Shaping a nanobody for the TIAM2 PDZ domain

The target was the PDZ domain of human TIAM2, a Rho guanine nucleotide exchange factor. The site comprised a helix, the neighboring beta strands and the loops around them.

Target sequence: DVQLTKTGSVCDFGFAVTAQVDERQHLSRIFISDVLPDGLAYGEGLRKGNEIMTLNGEAVSDLDLKQMEALFSEKSVGLTLIARPPD

The binder was a nanobody of 124 residues with three variable loops, CDR1, CDR2 and CDR3.

Starting sequence: QVQLQQSGGGLVQAGGSLRLSCAASGRTSGLYYMGWFRQAPGKEREFVGGIFWLSGSTTYADSVRGRFTISRDDAKATVYLQMNSLKPEDTAVYYCATNNYFFVIDSENNLDIWGQGTQVTVSS

The predicted pose of the binder on its target:
Amino acid sequence: DVQLTKTGSVCDFGFAVTAQVDERQHLSRIFISDVLPDGLAYGEGLRKGNEIMTLNGEAVSDLDLKQMEALFSEKSVGLTLIARPPD
Amino acid sequence: QVQLQQSGGGLVQAGGSLRLSCAASGRTSGLYYMGWFRQAPGKEREFVGGIFWLSGSTTYADSVRGRFTISRDDAKATVYLQMNSLKPEDTAVYYCATNNYFFVIDSENNLDIWGQGTQVTVSS
């Protein structure tokens, strides 16, 4: 597992994500879609293809899309995530 | 909100080169991907290639691989499409497109911000 705990803008962390939704438009899975080489997230071990399991202590399946959009838009917040390599 | 302004098209003879530009303005700090598409008269719009902003990784459609190159200028928030060895079948209106966040919902047609389009005409 990879853990990232940082305060700052999400764009400063150096990663991007893709969210999958189920047929009812509920959030189901989130994957790392891009990582800045030698950036903060890369240095903590995040890689393209990793799946995010929790965000700020909550399982991804318990978050709604608005919470995700707010978190990843542009705000200086504390961000703690746990991610896992693909199977 | 991000806006995309395209430039660089025109008329060129077969075998020639053109460089298209797609400049992002507005809230550009969240850009993560820029795609290039084209649409010839009477045909469906098709993917040409794209670039991931953070890694710089690029992908290309088979029809243009080896002839087209995508690059970016981070300071100008601009993506370029360098088109070499142009053929008449490359004639089309070219579009750049993106979504403005590090967050993309995995659903059909996720690119919702499009440039105005640039005509490229390749004469034989």
């Amino acid at each position: 597992d990879v853990q990232l705990t940082k305060t700052g803008s999400v764009c400063d962390f150096g990663f991007a994500v893709t969210a999958q939704v189920d047929e009812r438009q509920h959030l189901s899975r989130i994957f790392i879609s891009d990582v800045l080489p030698d950036g903060l997230a890369y240095g903590e071990g995040l890689r393209k293809g990793n799946e995010i399991m929790t965000l700020n202590g909550e399982a991804v399946s318990d978050l709604d899309l608005k919470q995700m959009e707010a978190l990843f838009s542009e705000k200086s917040v504390g961000l703690t995530l746990i991610a896992r390599p693909p199977d | 909100q991000v806006q995309l302004q395209q430039s660089g098209g025109g008329l060129v003879q077969a075998g020639g080169s053109l460089r298209l530009s797609c400049a992002a303005s507005g809230r550009t700090s969240g850009l993560y991907y820029m795609g290039w598409f084209r649409q010839a008269p009477g045909k469906e719009r098709e993917f040409v290639g794209g670039i991931f902003w953070l890694s710089g990784s690029t992908t290309y459609a088979d029809s243009v691989r080896g002839r087209f190159t995508i690059s970016r200028d981070d300071a100008k928030a601009t993506v370029y499409l360098q088109m070499n060895s142009l053929k008449p079948e490359d004639t089309a209106v070219y579009y750049c497109a993106t979504n403005n966040y590090f967050f993309v919902i995995d659903s059909e047609n996720n690119l919702d911000i499009w440039g105005q389009g640039t005509q490229v005409t390749v004469s034989s």

All structures and binding effects described here were computed, and none was measured. Residues are numbered sequentially along each chain, without an antibody numbering scheme. At each step a script made one or more swaps in the current lead, the best binder so far. The starting design had no reliable position on the target, so its contacts were unknown.

Step 1 changed R to Y at position 27, in CDR1. The modelled interaction stayed about the same, and the starting design remained the current lead. Trading a positive charge for an aromatic ring left the nanobody without a dependable placement.

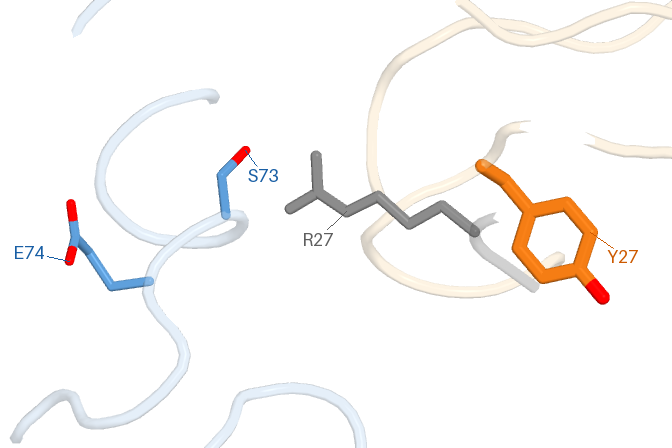
R to Y at position 27, with the old side chain in gray, the new one in orange and target residues S73 and E74 in blue. The close-ups each come from a single predicted structure, whose polar contacts are dashed; the text follows the consensus of the predictions, so the two can differ.

Step 2 reached all three loops, with R to K at position 27, W to N at position 53, S to I at position 55 and F to V at position 103. The combination was predicted to weaken binding and was dropped. Losing two large aromatic side chains may have removed useful nonpolar surface, but no single swap could be blamed.

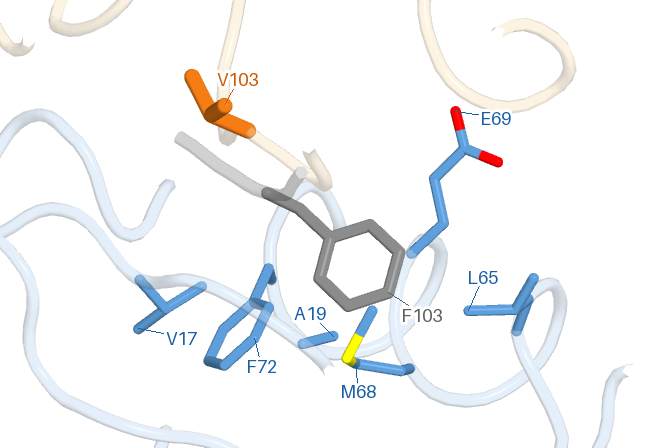
F to V at position 103, with target residues V17, A19, L65, M68, E69 and F72.

Step 3 changed F to R at position 52, in CDR2. The variant was inferior by the score and was set aside. No trustworthy contacts were available to explain this, although a flexible, charged side chain may be a poor substitute for a flat, nonpolar ring here.

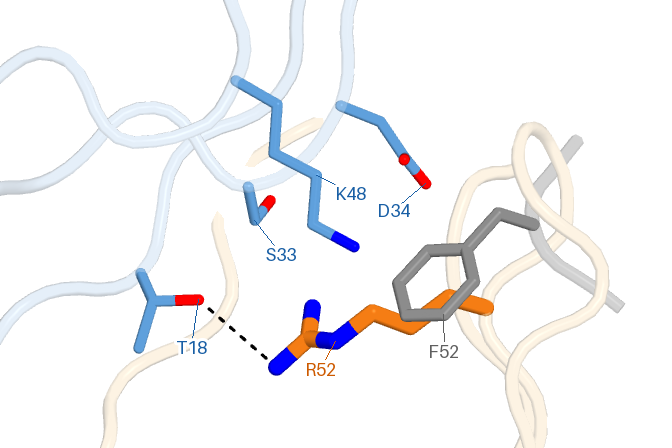
F to R at position 52, with target residues T18, S33, D34 and K48.

In step 4, the swap was L to I at position 54, also in CDR2. The modelled interaction got weaker, so leucine stayed. The two residues are equal in size and differ in where they branch, which suggests that shape mattered at this position.

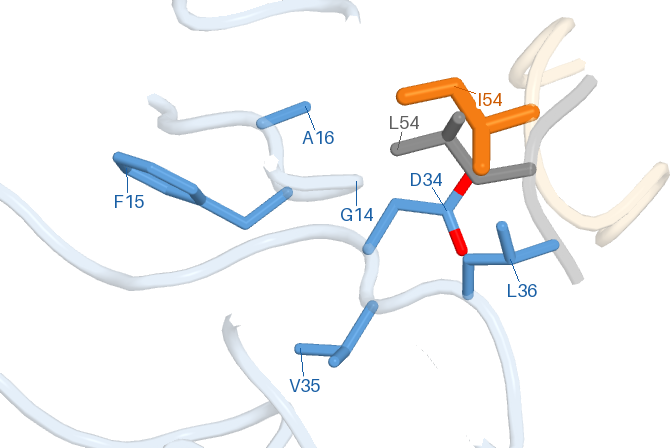
L to I at position 54, with target residues G14, F15, A16, D34, V35 and L36.

Step 5 tried L to D at position 54. This swap was also expected to hurt and was discarded. Aspartate is short and costly to bury because of its charge. Taken with the isoleucine result, this hinted that both the shape and the nonpolar character of leucine were useful.

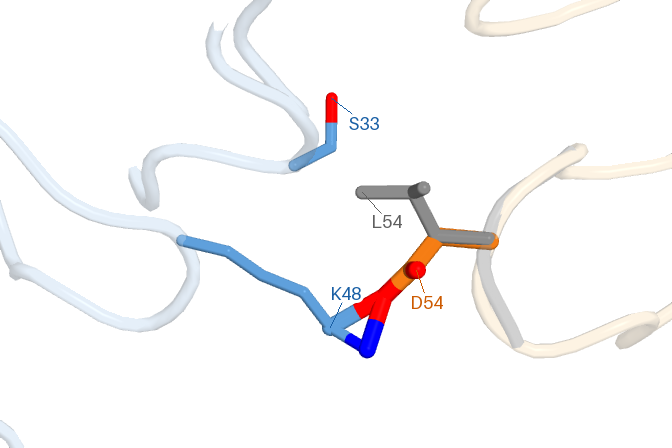
L to D at position 54, with the old binder laid onto the new pose beside target residues S33 and K48.

Step 6 combined R to P at position 27, S to R at position 55, F to Q at position 103 and D to N at position 106. Predicted binding weakened, and the current lead was unchanged. The set restricted the CDR1 backbone, rearranged charges and removed a CDR3 ring, and these effects could not be separated.

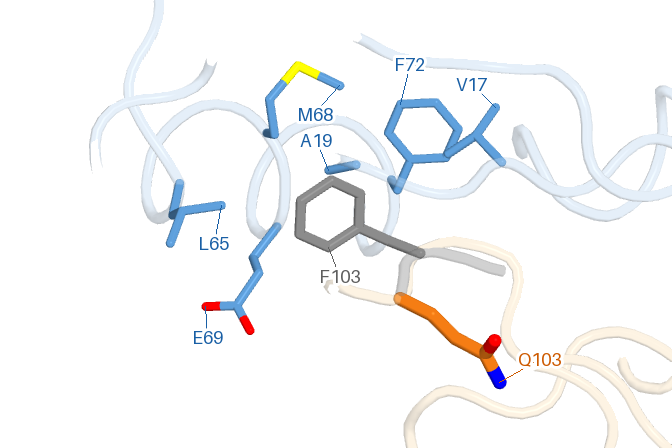
F to Q at position 103, with target residues V17, A19, L65, M68, E69 and F72.

Step 7 brought together F to T at position 52, L to V at position 54, F to Q at position 102 and I to F at position 105. By the score, the result was inferior to the current lead. Smaller side chains at 52 and 54 may have contributed, in keeping with the earlier single swaps, but the CDR3 changes could equally have been responsible.

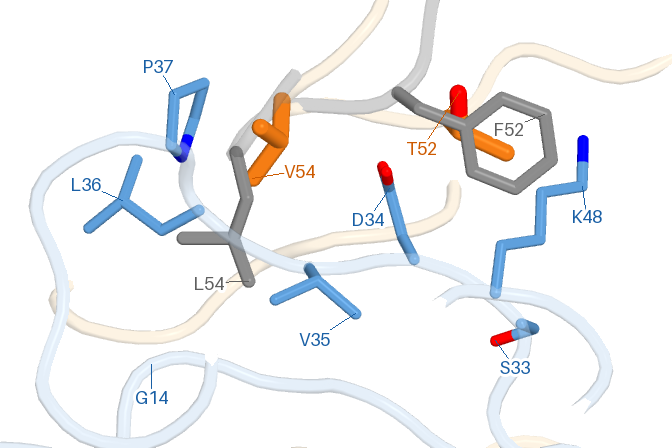
L to V at position 54 and F to T at position 52, with target residues including G14, S33, D34 and L36.

Step 8 changed S to Y at position 55, in CDR2. The swap was predicted to weaken binding and was not kept. A bulky ring might fit poorly where serine had been, though the placement was too uncertain to establish a clash.

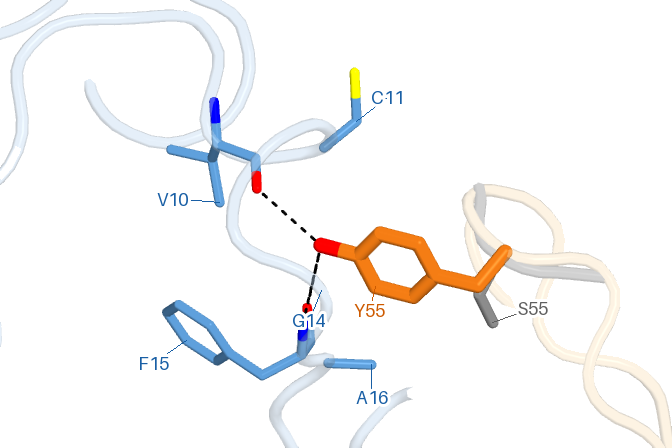
S to Y at position 55, with the old binder laid onto the new pose beside target residues V10, C11, G14, F15 and A16.

Step 9 tested S to D at position 55. Again the modelled interaction got weaker, and serine was retained. Since neither a large aromatic nor a small acid matched it, the position may prefer a compact, uncharged side chain.

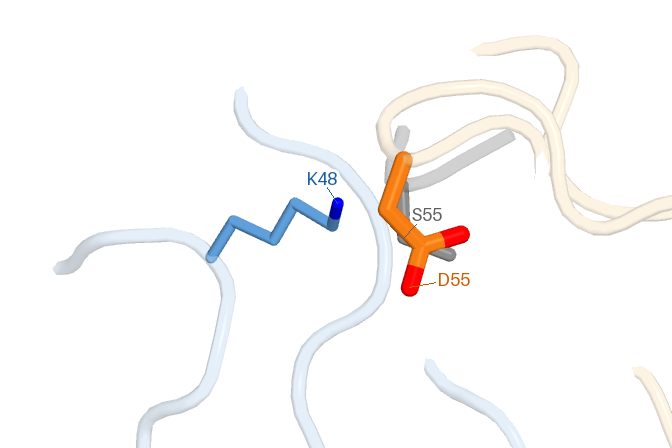
S to D at position 55, with the old binder laid onto the new pose beside target residue K48.

Step 10 made four swaps: W to F at position 53, S to N at position 55, F to P at position 102 and D to R at position 106. Together they were expected to hurt, and the variant was dropped. With a smaller ring, a stiffer backbone and a reversed charge arriving at once, the outcome said little about any one of them.

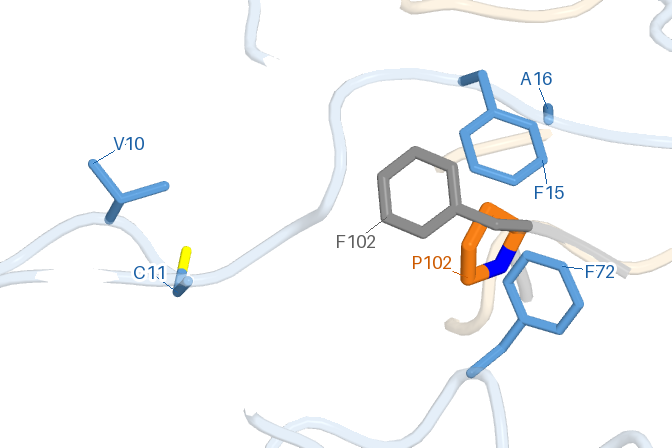
F to P at position 102, with target residues V10, C11, F15, A16 and F72.

Step 11 joined S to R at position 29 with Y to W at position 101, F to W at position 102 and D to N at position 106. This design was inferior by the score and went no further. Adjacent tryptophans might have crowded CDR3, but there was no reliable complex against which to check that idea.

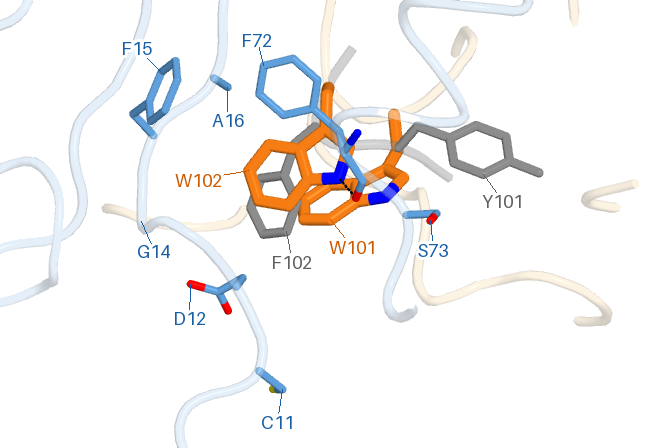
F to W at position 102 and Y to W at position 101, with target residues including D12, F15, A16 and F72.

Step 12 introduced R to N at position 27, Y to G at position 32, F to N at position 52 and Y to R at position 101. The modelled interaction weakened, leaving the starting design as the current lead. The variant had no settled placement either, so the loss of an aromatic ring from every loop was only a plausible cause.

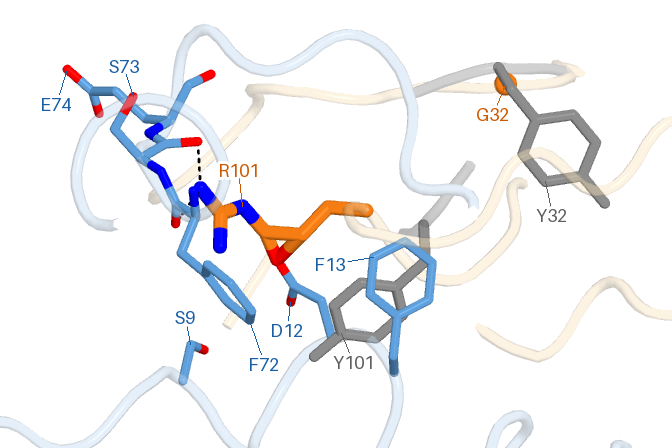
Y to R at position 101 and Y to G at position 32, with the old binder laid onto the new pose beside target residues including D12, F13, F72 and E74.

Step 13 changed G to R at position 30, in CDR1. The swap was predicted to strengthen binding, and the variant became the current lead. The nanobody could now be placed on the domain, with its R30 just grazing target F72 and S73. Such light contact hardly explained the gain. Replacing glycine may have restrained the loop, or the positive charge may have been drawn toward the nearby target E74.

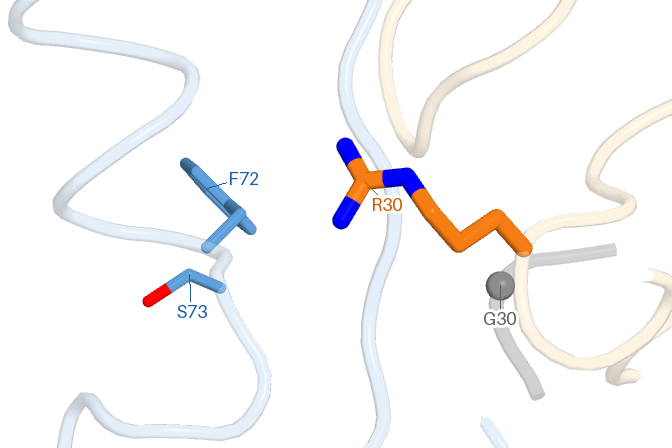
G to R at position 30, with target residues F72 and S73.

Step 14 applied F to P at position 102 on its own, in the design carrying R30. In CDR3, binder F102 had rested against target F72 and formed a hydrogen bond between its backbone and that of target V17. The modelled interface improved, and proline was carried forward.

Binder P102 lay against E69 and F72 of the target helix. Elsewhere, binder L54 gained contact with target G14 and binder V104 with target T18, while binder S29 lost a hydrogen bond to target E74. Proline limits backbone motion and may have held CDR3 in a shape suited to the site. The same swap had been in the rejected set of step 10, so its companions there, or the absence of R30, probably made the difference.

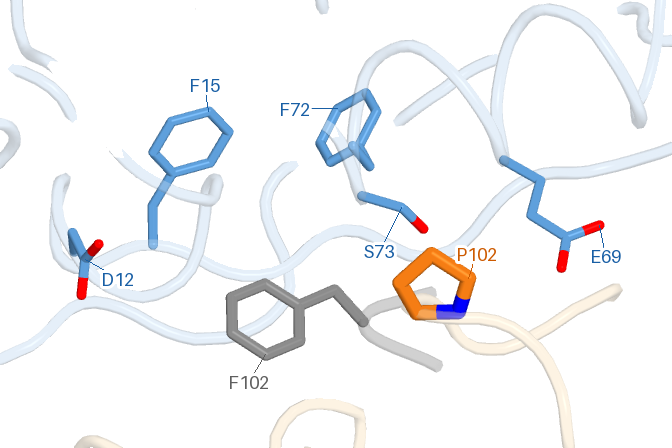
F to P at position 102, with target residues D12, F15, E69, F72 and S73.

Step 15 changed F to W at position 52, where the binder's phenylalanine had lain against target S33 and D34. The modelled interaction got stronger, making this the current lead. Binder W52 kept those contacts and also reached target A16. Its larger ring system probably covered more of the strand surface, and a preference for a broad, flat side chain would also fit the poorer result with arginine in step 3.

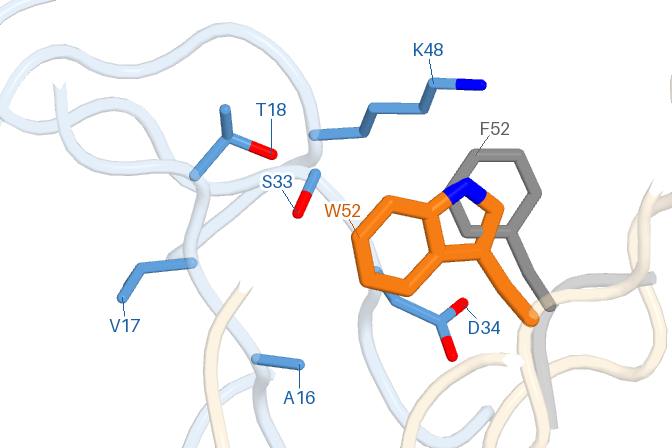
F to W at position 52, with target residues A16, V17, T18, S33, D34 and K48.

Step 16 combined S to E at position 29, F to I at position 103, I to Y at position 105 and N to Y at position 110. Binder S29 and N110 had no persistent contact with the target. Binder F103 had touched target V17, L65, M68 and E69, and binder I105 had touched target V21 and L65. The variant was superior by the score, and all four swaps were kept.

Binder I103 still met target V17, M68 and E69, but exchanged L65 for F72. Binder Y105 retained target V21 and L65, added A19 and formed a hydrogen bond to E69. Tyrosine plausibly suited this spot because its ring can cover nonpolar residues while its hydroxyl reaches an acid. Binder Y110 only brushed target Q25, and binder E29 sat close to target E74, a potentially repulsive pairing.

Beyond the swapped positions, binder R30 came to rest on target E74 and binder D106 on target Q20, while binder V104 lost its packing against target T18. The swaps at 103 and 105 offered the most direct structural explanation, but none of the four was tested alone, so the gain belonged to the set.

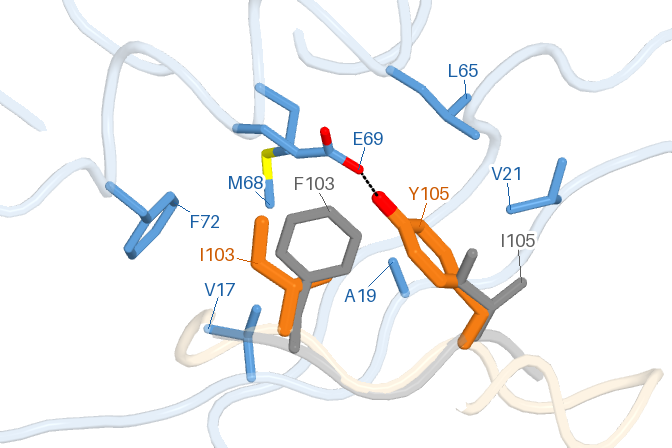
F to I at position 103 and I to Y at position 105, with target residues V17, A19, V21, L65, M68, E69 and F72.

The design from step 16 was the best overall, carrying E29, R30, W52, P102, I103, Y105 and Y110. It was far superior to the start by the score, although confidence in its predicted interface was only moderate.

Final sequence: QVQLQQSGGGLVQAGGSLRLSCAASGRTERLYYMGWFRQAPGKEREFVGGIWWLSGSTTYADSVRGRFTISRDDAKATVYLQMNSLKPEDTAVYYCATNNYPIVYDSENYLDIWGQGTQVTVSS

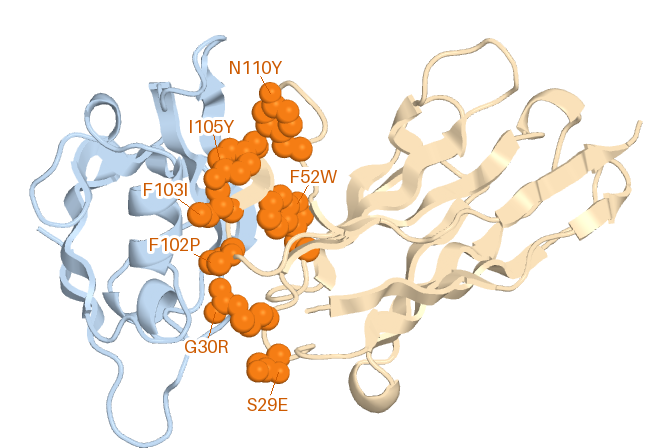
The whole final complex, with the target in pale blue, the binder in pale orange and the side chains that differ from the start as orange spheres.

For this target, the predictions favored a CDR3 that ran along the target strand, with the backbone of binder P102, V104 and D106 hydrogen bonded to the backbone at target V17 and A19. Side chains from the same loop met the target helix. The preferred arrangement had Y101 against target E69, a rigid proline at 102, a nonpolar residue at 103 and a ring with a hydrogen bonding tip at 105, the last two supported only as part of a group.

In CDR2, the predictions favored a broad aromatic at 52, leucine at 54 against target G14, F15, D34 and L36, and a small serine at 55 hydrogen bonded to target D34. In CDR1, they favored arginine at 30. Binder R30 and R27 both formed salt bridges with target E74, although tyrosine had served about as well at 27 in the starting design, and binder Y32 made a hydrogen bond to target D12.

The choices to avoid, judged by predictions on the starting design, were arginine at 52, isoleucine or aspartate at 54, and tyrosine or aspartate at 55. The acid at binder position 29 was carried along with no evidence of a benefit of its own, and the modelled contacts around target E74 favored positive partners.